Nanobody mutations against a CopG domain protein

A surface that mixes glutamates and arginines with exposed backbone and small nonpolar patches is awkward to bind. A partner must replace the water stripped from those polar groups without bringing like charges together. Here the surface belongs to a ribbon-helix-helix CopG domain-containing protein from candidate division MSBL1, and the binder is a nanobody.

Target sequence: MCSKSTFSLSDRDKDEIESLVKAGHFTSKSDVVKTAFRILKERHPEYRTDIAVEMFKDGKVSLGRAAEIAGMSRESFKEVLGERGVKREIEPRKGSEERIEKTVE

Starting nanobody: QVQLVESGGGLVQAGGSLRLSCAASGFTVSSYNMYWYRQAPGKEREWVAAIYTNGDSTEYADSVKGRFTISRDNAKNTVYLQMNSLKPEDTAVYYCYVPRARPYWGQGTQVTVSA

Predicted complex (target, then binder):
């Protein structure tokens, strides 16, 4: 089951999104938002690195998954983490006794 | 310290070609995703091309696909943008960019394409 997120939009934004659906350009309001986000990422591919770093910092993804999101090798991504002063215990799974803590530059 | 220095810009007629260079110092270009951006007068800076560290895969903005090629030369620590079939719409200042601890931009190189 996919988790759902909520966020606030202005009344005008909500009306405009709904109008795009009513006009037949999209099948749902969700599809409008997903398409807009995809286009945003297409126009700003540099966001991949920032997204990956923040998700890794929050413990939402493994090191390997974060590197994939960033479009980077693991080694290159580790360098970016070090440069940004990211400190995180690297745990393959929750409850693991193995941890790696990176030194802040 | 990180420095990016773009060169190779100039005046060229429509249909012509230019190769831009981005010489990097303070880091190894093969270790980071590298990007080209451009900014035309009165417009926002826009992304043009990217080269990634995962297998040197590349991406391009729709407006330049098939005409521009990004590449890198690790021995010279330099990233290139080969621009073919240039159009007046390609007139802009072109910037090299690397996102490290903070964004690093070059000073830019002017490309002017005359009709």
């Amino acid at each position: 089951m996919c988790s759902k997120s909520t966020f606030s939009l202005s009344d005008r934004d909500k009306d405009e999104i709904e109008s795009l659906v009513k006009a037949g350009h999209f099948t749902s309001k969700s599809d409008v938002v997903k398409t807009a986000f995809r286009i945003l990422k297409e126009r700003h591919p540099e966001y991949r690195t920032d997204i990956a770093v923040e998700m890794f910092k929050d413990g939402k993804v493994s090191l390997g998954r974060a590197a994939e999101i960033a479009g980077m090798s693991r080694e290159s991504f580790k360098e970016v983490l070090g440069e940004r002063g990211v400190k995180r215990e690297i745990e393959p799974r929750k409850g693991s006794e193995e941890r790696i803590e990176k030194t802040v530059e | 310290q990180v420095q990016l220095v773009e060169s190779g810009g100039g005046l060229v007629q429509a249909g012509g070609s230019l190769r831009l260079s981005c010489a990097a110092s303070g880091f190894t270009v093969s270790s980071y995703n590298m990007y080209w951006y451009r900014q035309a007068p009165g417009k926002e800076r826009e992304w043009v091309a990217a080269i990634y560290t995962n297998g040197d895969s590349t991406e391009y903005a729709d407006s330049v696909k098939g005409r521009f090629t990004i590449s890198r030369d690790n021995a010279k620590n330099t990233v290139y943008l080969q621009m073919n079939s240039l159009k007046p719409e390609d007139t802009a200042v072109y910037y090299c960019y690397v996102p490290r601890a903070r964004p690093y931009w070059g000073q830019g190189t002017q490309v002017t394409v005359s009709a």

All structures and outcomes here are computed rather than measured, with each mutant judged by how a predictive model rates its interface. The reference is the best design so far, initially the starting nanobody. Numbering is sequential along each chain, not an antibody scheme, and residues are the binder's unless assigned to the target.

1. p.Tyr32Leu + p.Tyr52Phe. In CDR1, Tyr32 lies against target Val80 and Glu83, hydrogen bonding to the latter; in CDR2, Tyr52 rests on target Arg48 and Gly71. The pair is predicted to be helpful and becomes the reference. Leu32 only grazes target Met72 and Val80, and Phe52 keeps the Gly71 contact. Framework Tyr37 and Trp47 gain packing on target Glu46 and Arg43, so the benefit may come from a reseating of the binder.

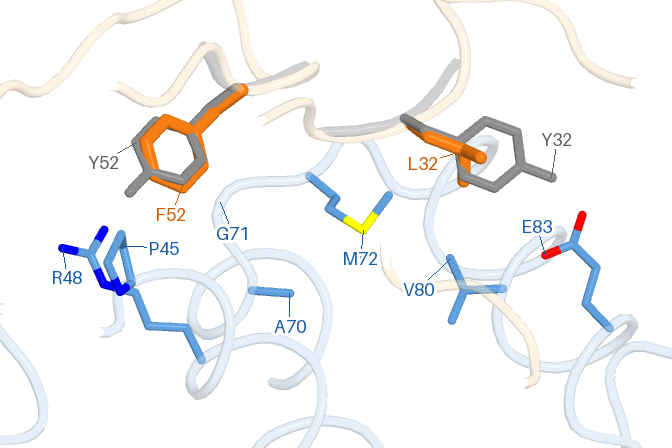
Mutations p.Tyr32Leu and p.Tyr52Phe near target Arg48, Gly71, Val80 and Glu83, with old side chains gray, new ones orange and target residues blue. The close-ups each come from a single predicted structure, whose polar contacts are dashed; the description keeps to bonds found in a majority of the models.

2. p.Ser31Asp + p.Arg100Ala. The backbone of Ser31 hydrogen bonds to target Ser76. Arg100, in CDR3, packs and forms a salt bridge with target Glu83, while its backbone bonds to target Arg84. The prediction is strongly harmful, with no reliable docking. Alanine gives up the long reach to Glu83, and aspartate adds negative charge near target Glu79; either could be responsible.

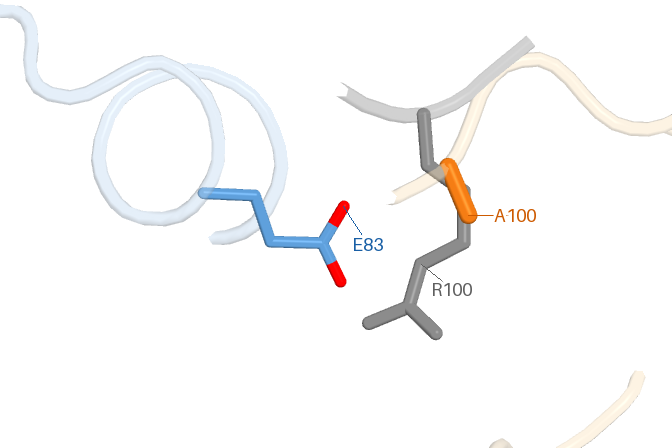
Mutation p.Arg100Ala overlaid on the reference pose, beside target Glu83.

3. p.Ser31Asn + p.Phe52Trp. Ser31 makes its backbone bond to target Ser76, and Phe52 covers target Gly71. This mutant is predicted to be very harmful, and its placement is uncertain. Both side chains grow, so crowding is plausible, particularly where a ring already lies close to the target's backbone.

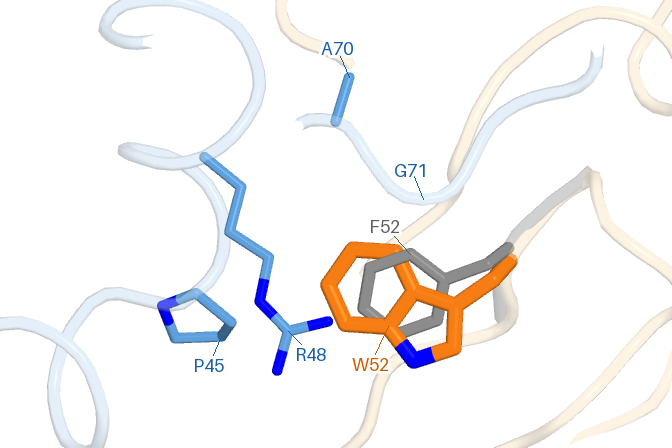
Mutation p.Phe52Trp among target Pro45, Arg48, Ala70 and Gly71.

4. p.Asn33Asp + p.Arg100Lys. Asn33, in CDR1, bonds to the backbone of target Ala70 and touches Met72; Arg100 pairs with target Glu83. Though conservative, the changes are predicted to be severely harmful, leaving no dependable model of the complex. Aspartate cannot donate a hydrogen bond to a backbone carbonyl as asparagine can, and lysine keeps arginine's charge but lacks its flat packing face.

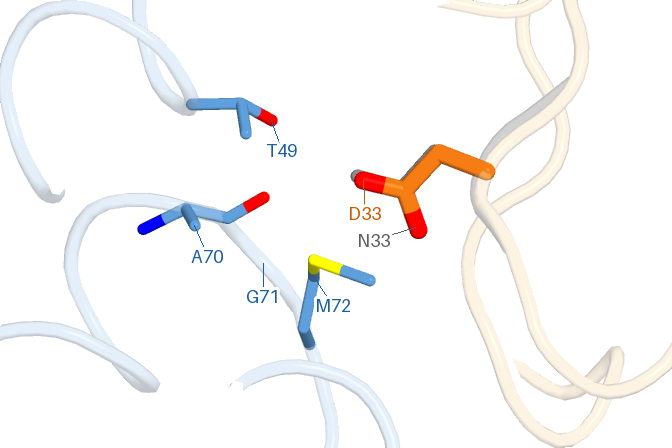
Mutation p.Asn33Asp overlaid on the reference pose, near target Ala70, Gly71 and Met72.

5. p.Ser31Asp + p.Glu59Trp. Ser31 bonds to target Ser76, and Glu59 of CDR2 forms a salt bridge with target Arg48. A strongly harmful effect is predicted, without a trustworthy binding mode. Tryptophan removes an ion pair, and aspartate again approaches target Glu79, so both may worsen the electrostatics.

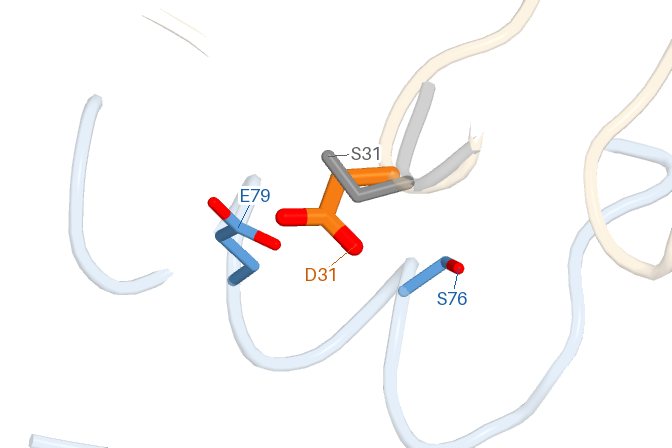
Mutation p.Ser31Asp overlaid on the reference pose, with target Ser76 and Glu79.

6. p.Tyr35Ile + p.Phe52Leu. Tyr35, in CDR1, lies across target Pro45 and Glu46, and Phe52 across target Gly71. Replacing both rings is predicted to be highly harmful, and the binder finds no convincing position. Branched aliphatic chains are hydrophobic too, but probably cannot cover proline and glycine as flat rings do.

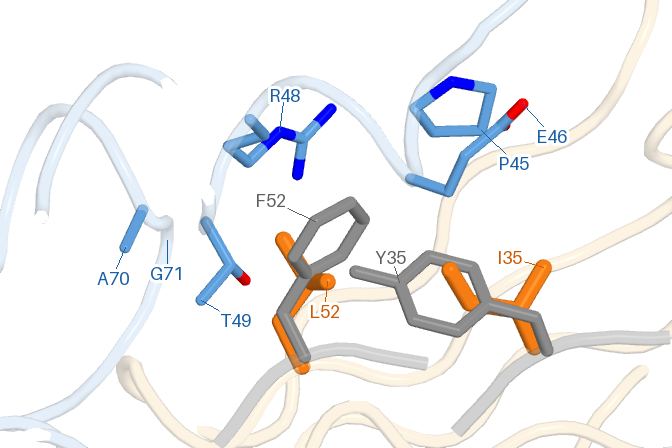
Mutations p.Tyr35Ile and p.Phe52Leu with target Pro45, Glu46, Arg48 and Gly71.

7. p.Tyr35Thr + p.Thr53Ile. Tyr35 covers target Pro45 and Glu46. Thr53, in CDR2, touches target Met72 and Ser76 and hydrogen bonds to Ser76 and the Ser73 backbone. The combination is predicted to be very harmful and cannot be placed with confidence. Threonine is probably too short at 35, while isoleucine keeps the branching at 53 but loses the hydroxyl.

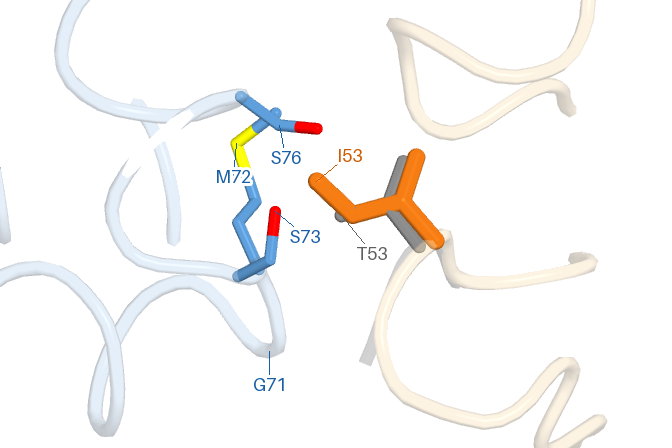
Mutation p.Thr53Ile overlaid on the reference pose, near target Met72, Ser73 and Ser76.

8. p.Phe52Tyr + p.Asn54Lys. Phe52 rests on target Gly71. Asn54, in CDR2, touches target Gly71 and Met72 and shares a backbone-to-backbone hydrogen bond with Gly71. This pair is predicted to be harmful. Tyr52 adds packing and a hydrogen bond with target Arg48, while Lys54 keeps the backbone bond and Met72 contact but stops packing on Gly71. Lysine may fit this loop poorly, though the contacts do not clearly explain the loss.

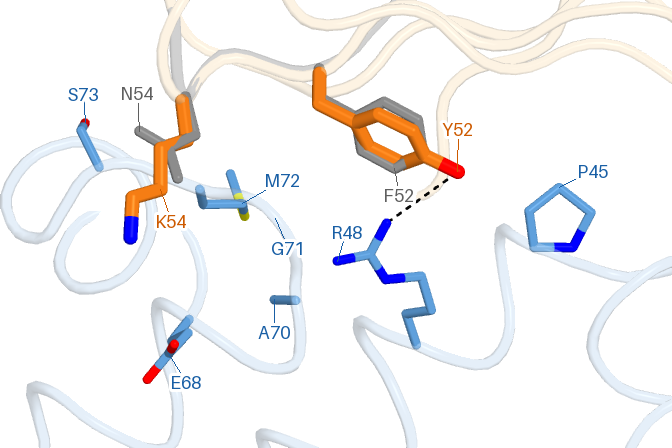
Mutations p.Phe52Tyr and p.Asn54Lys around target Arg48, Gly71 and Met72.

9. p.Asn54Ala + p.Pro99Asn. Asn54 sits against target Gly71 and Met72, while Pro99 of CDR3 only brushes target Glu46 and Arg84. The prediction is helpful, and this mutant becomes the reference. Ala54 preserves the backbone bond and packing, suggesting that the amide is dispensable. Asn99 hydrogen bonds to target Asp50 and Arg84, a plausible source of the gain because an amide can both donate to an acid and accept from a base.

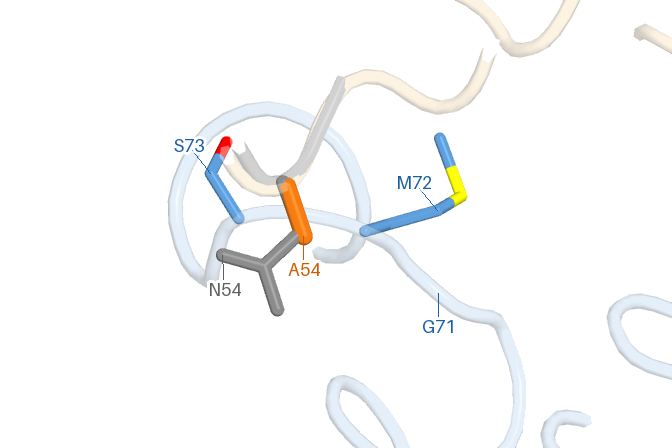
Mutation p.Asn54Ala beside target Gly71, Met72 and Ser73.

10. p.Phe52Trp + p.Arg100Thr. Phe52 now touches target Arg48 as well as Gly71, and Arg100 still pairs with target Glu83. Together the mutations are predicted to be strongly harmful. Trp52 extends to target Pro45, and Thr100 retains only the backbone bond to target Arg84. Ser31 gains a bond to target Glu79, but Trp47 loses target Arg43, Thr53 its bond to Ser76, and Glu59 its salt bridge. The larger ring may be shifting the binder just as its hold on Glu83 is reduced.

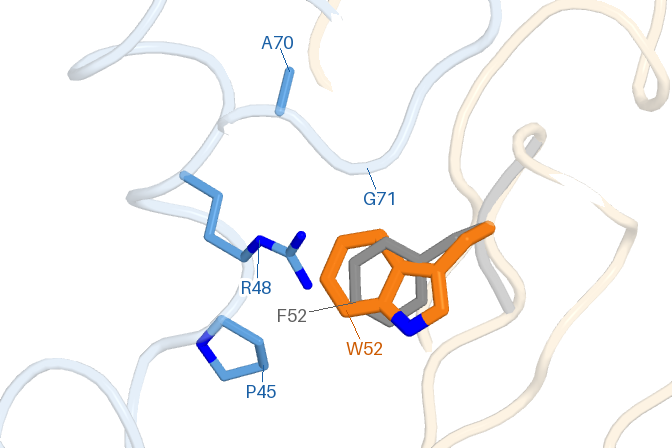
Mutation p.Phe52Trp with target Pro45, Arg48, Ala70 and Gly71.

11. p.Phe52Tyr + p.Asn99Gly. Phe52 lies on target Arg48 and Gly71, and Asn99 links target Asp50 and Arg84. A harmful result is predicted. Tyr52 packs much as before, but Gly99 scarcely reaches Arg84. The Glu59 salt bridge also goes, as does the packing of CDR3 Ala101 on target Glu83. Losing the amide's bonds and loosening the loop is a likely cause, although the tyrosine may contribute.

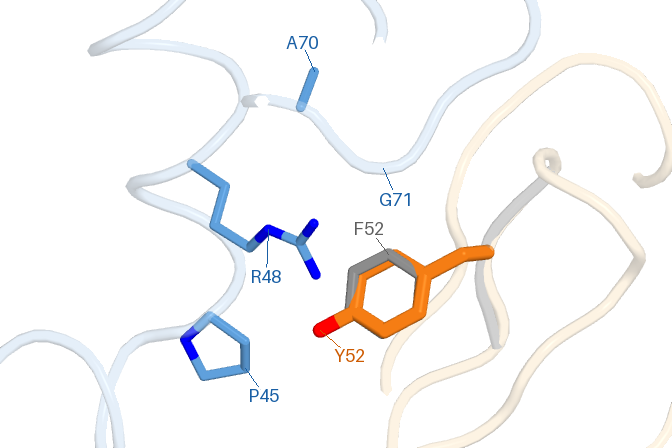
Mutation p.Phe52Tyr near target Pro45, Arg48, Ala70 and Gly71.

12. p.Ser31Pro + p.Phe52Trp. Ser31 bonds through its backbone to target Ser76; Phe52 contacts target Arg48 and Gly71. The mutant is predicted to be very harmful. Pro31 touches target Glu79 but loses the Ser76 bond, and Trp52 again reaches target Pro45. As in mutant 10, Trp47 loses target Arg43 and Thr53 its bond to Ser76, which points toward the shared tryptophan.

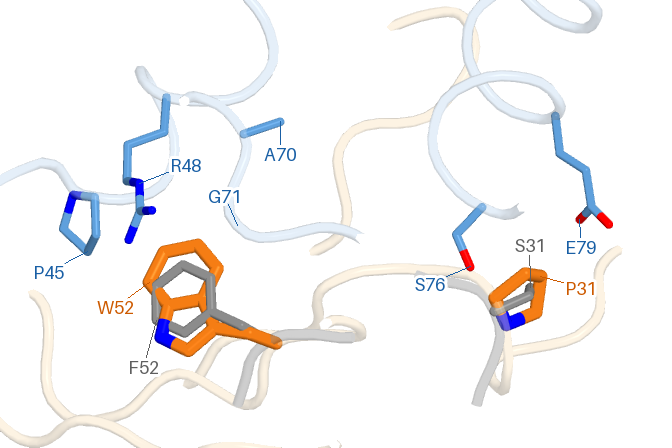
Mutations p.Ser31Pro and p.Phe52Trp with target Pro45, Arg48, Gly71, Ser76 and Glu79.

13. p.Phe52Val + p.Ala101Gly. Phe52 covers target Arg48 and Gly71, and Ala101 leans on target Glu83. Shrinking both is predicted to be severely harmful, with no credible arrangement of the complex. Valine probably leaves a gap, while glycine removes a methyl contact and may make CDR3 more flexible.

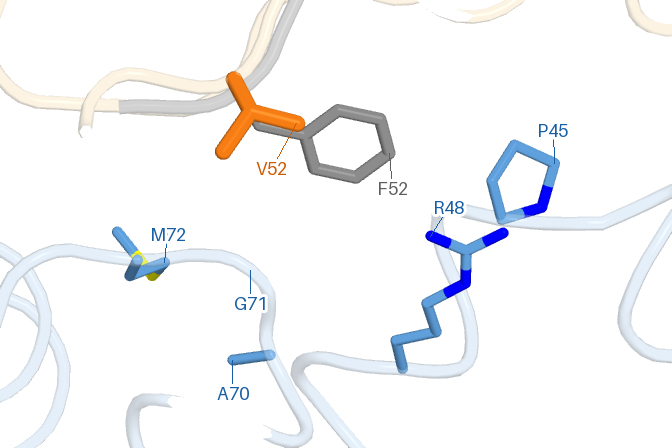
Mutation p.Phe52Val overlaid on the reference pose, near target Arg48, Gly71 and Met72.

14. p.Tyr35Gln + p.Thr53Leu. Tyr35 rests on target Pro45 and Glu46; Thr53 bonds to target Ser73 and Ser76. Here the prediction is highly harmful, and docking is unreliable. Glutamine offers length without a ring, and leucine bulk without a hydroxyl, so each presumably lacks what its site uses.

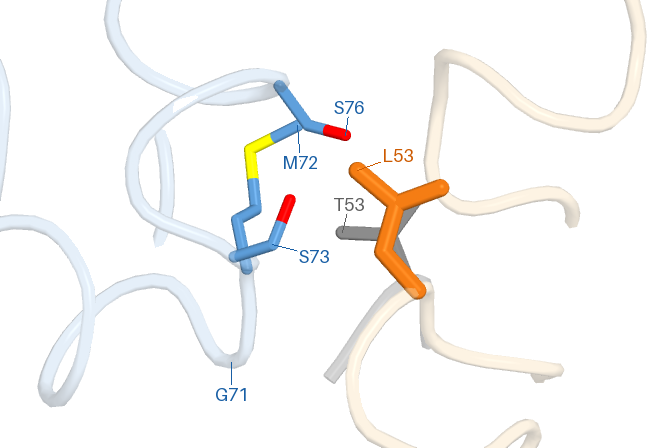
Mutation p.Thr53Leu overlaid on the reference pose, beside target Met72, Ser73 and Ser76.

15. p.Phe52Gly + p.Thr53Ile. These neighbours engage target Arg48 and Gly71, and target Met72, Ser73 and Ser76, respectively. The double change is predicted to be very harmful and yields no well-defined complex. Removing the ring and the hydroxyl together probably strips CDR2 of much of its hold on the target loop.

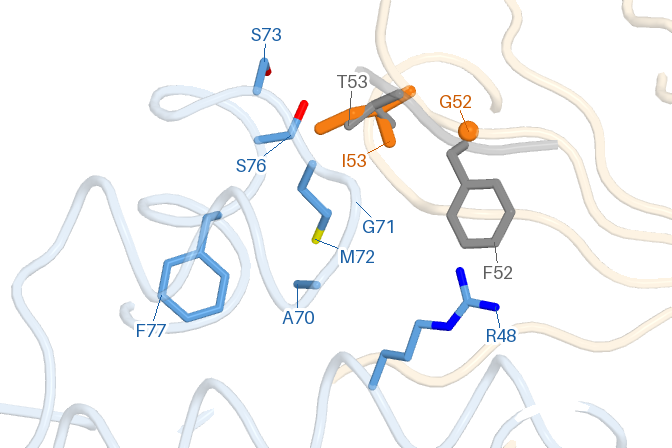
Mutations p.Phe52Gly and p.Thr53Ile overlaid on the reference pose, with target Arg48, Gly71, Ser73 and Ser76.

16. p.Tyr35Val + p.Glu59Leu. Tyr35 packs against target Pro45 and Glu46, and Glu59 pairs with target Arg48. Strongly harmful is again the prediction, with the binder's position left in doubt. Valine is likely too small to replace the ring, and leucine cannot balance the arginine's charge.

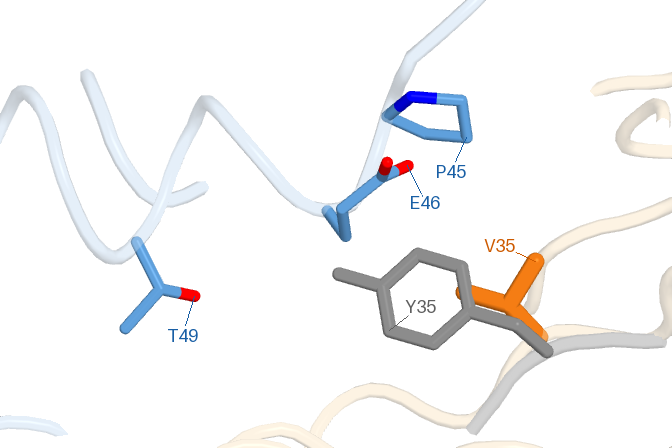
Mutation p.Tyr35Val beside target Pro45, Glu46 and Thr49.

17. p.Phe52Trp + p.Asn99Arg. Phe52 sits on target Arg48 and Gly71, while Asn99 bonds to target Asp50 and Arg84. The pair is predicted to be severely harmful. Arg99 forms a salt bridge with Asp50 but comes close to Arg84, where repulsion may cancel the benefit. Trp52 once more reaches target Pro45, Thr53 trades its Ser76 bond for a backbone bond to target Gly71, and Ala101 loses target Glu83.

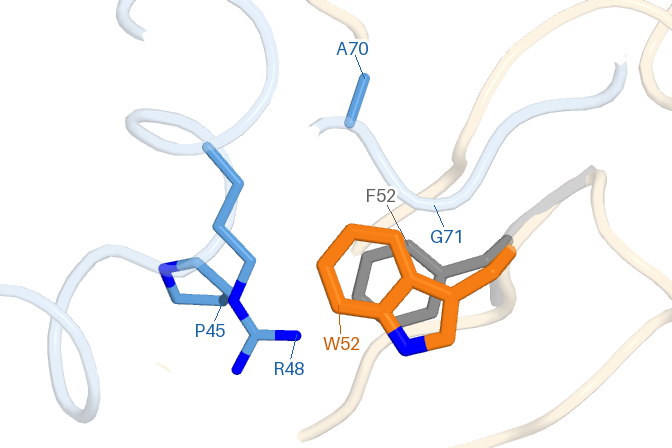
Mutation p.Phe52Trp amid target Pro45, Arg48, Ala70 and Gly71.

18. p.Tyr97His + p.Arg100Tyr. Tyr97, in CDR3, touches target Glu46; Arg100 engages target Glu83 by side chain and Arg84 by backbone. These mutations are predicted to be helpful and are carried into the reference. His97 keeps the Glu46 contact. Tyr100 gives up the salt bridge but keeps the backbone bond, packs on target Glu79 and Glu83, and hydrogen bonds to Glu79. Ser31 also bonds to Glu79, and Asn99 adds packing on Glu46 and a bond to its backbone. Neither mutation is isolated, but broad coverage of this helix appears able to replace positive charge.

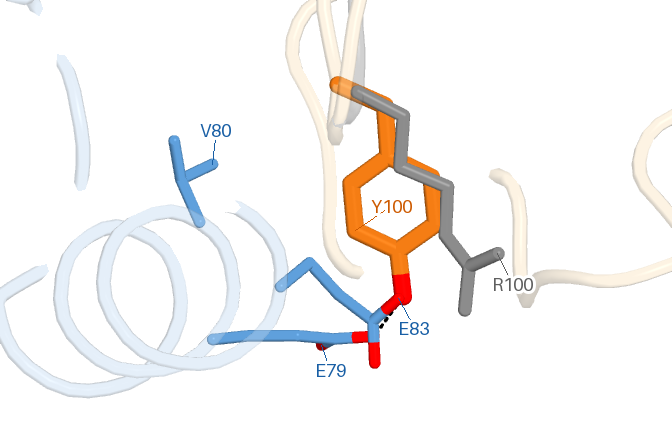
Mutation p.Arg100Tyr against target Glu79, Val80 and Glu83.

19. p.Thr53Ile + p.Asn99Leu. Thr53 hydrogen bonds to target Ser73 and Ser76, and Asn99 to target Glu46, Asp50 and Arg84. The exchange is predicted to be strongly harmful. Ile53 makes only a backbone bond to target Gly71, Leu99 merely packs on Glu46 and Asp50, and Ser31 loses its bond to target Glu79. Nonpolar side chains probably cover these polar groups without satisfying them.

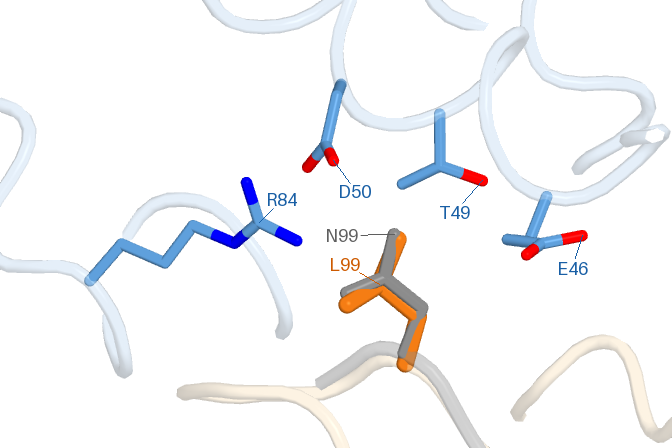
Mutation p.Asn99Leu among target Glu46, Thr49, Asp50 and Arg84.

The best design is mutant 18, carrying p.Tyr32Leu + p.Tyr52Phe + p.Asn54Ala + p.Tyr97His + p.Pro99Asn + p.Arg100Tyr. Its predicted interface is confidently modelled and far better than that of the starting nanobody.

Final nanobody: QVQLVESGGGLVQAGGSLRLSCAASGFTVSSLNMYWYRQAPGKEREWVAAIFTAGDSTEYADSVKGRFTISRDNAKNTVYLQMNSLKPEDTAVYYCHVNYARPYWGQGTQVTVSA

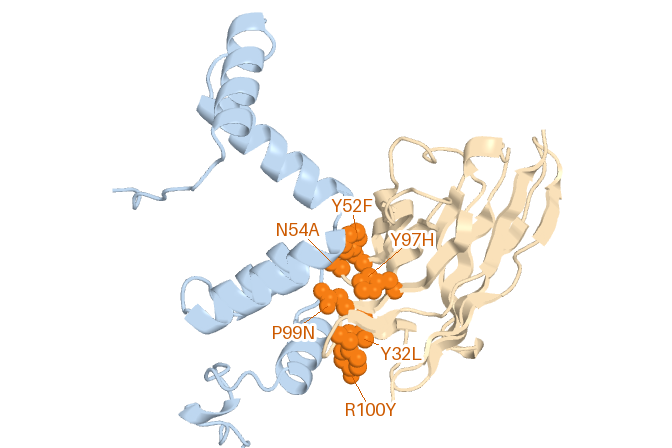
The whole final complex, with the target pale blue, the binder pale orange and side chains that differ from the start as orange spheres.

Because mutations come in pairs, preferences at single positions remain inferences. The predictions favor aromatic rings at three places: Tyr35 over target Pro45 and Glu46, Phe52 over target Arg48 and Gly71, and Tyr100 along target Glu79 and Glu83. Framework Tyr37 and Trp47, never varied, add contacts from target Glu42 to Glu46, while Leu32, Ala54 and His97 are accommodated.

They also favor closely matched polar groups: Ser31 by target Ser76 and Glu79, the Asn33 amide at the target Ala70 backbone, the Thr53 hydroxyl at target Ser73 and Ser76, Glu59 opposite target Arg48, and a neutral amide at 99 between target Asp50 and Arg84. They disfavor tryptophan or a nonaromatic residue at 52, loss of the ring at 35, nonpolar replacements at 53, 59 or 99, aspartate at 31 or 33, arginine at 99, and a short side chain at 100.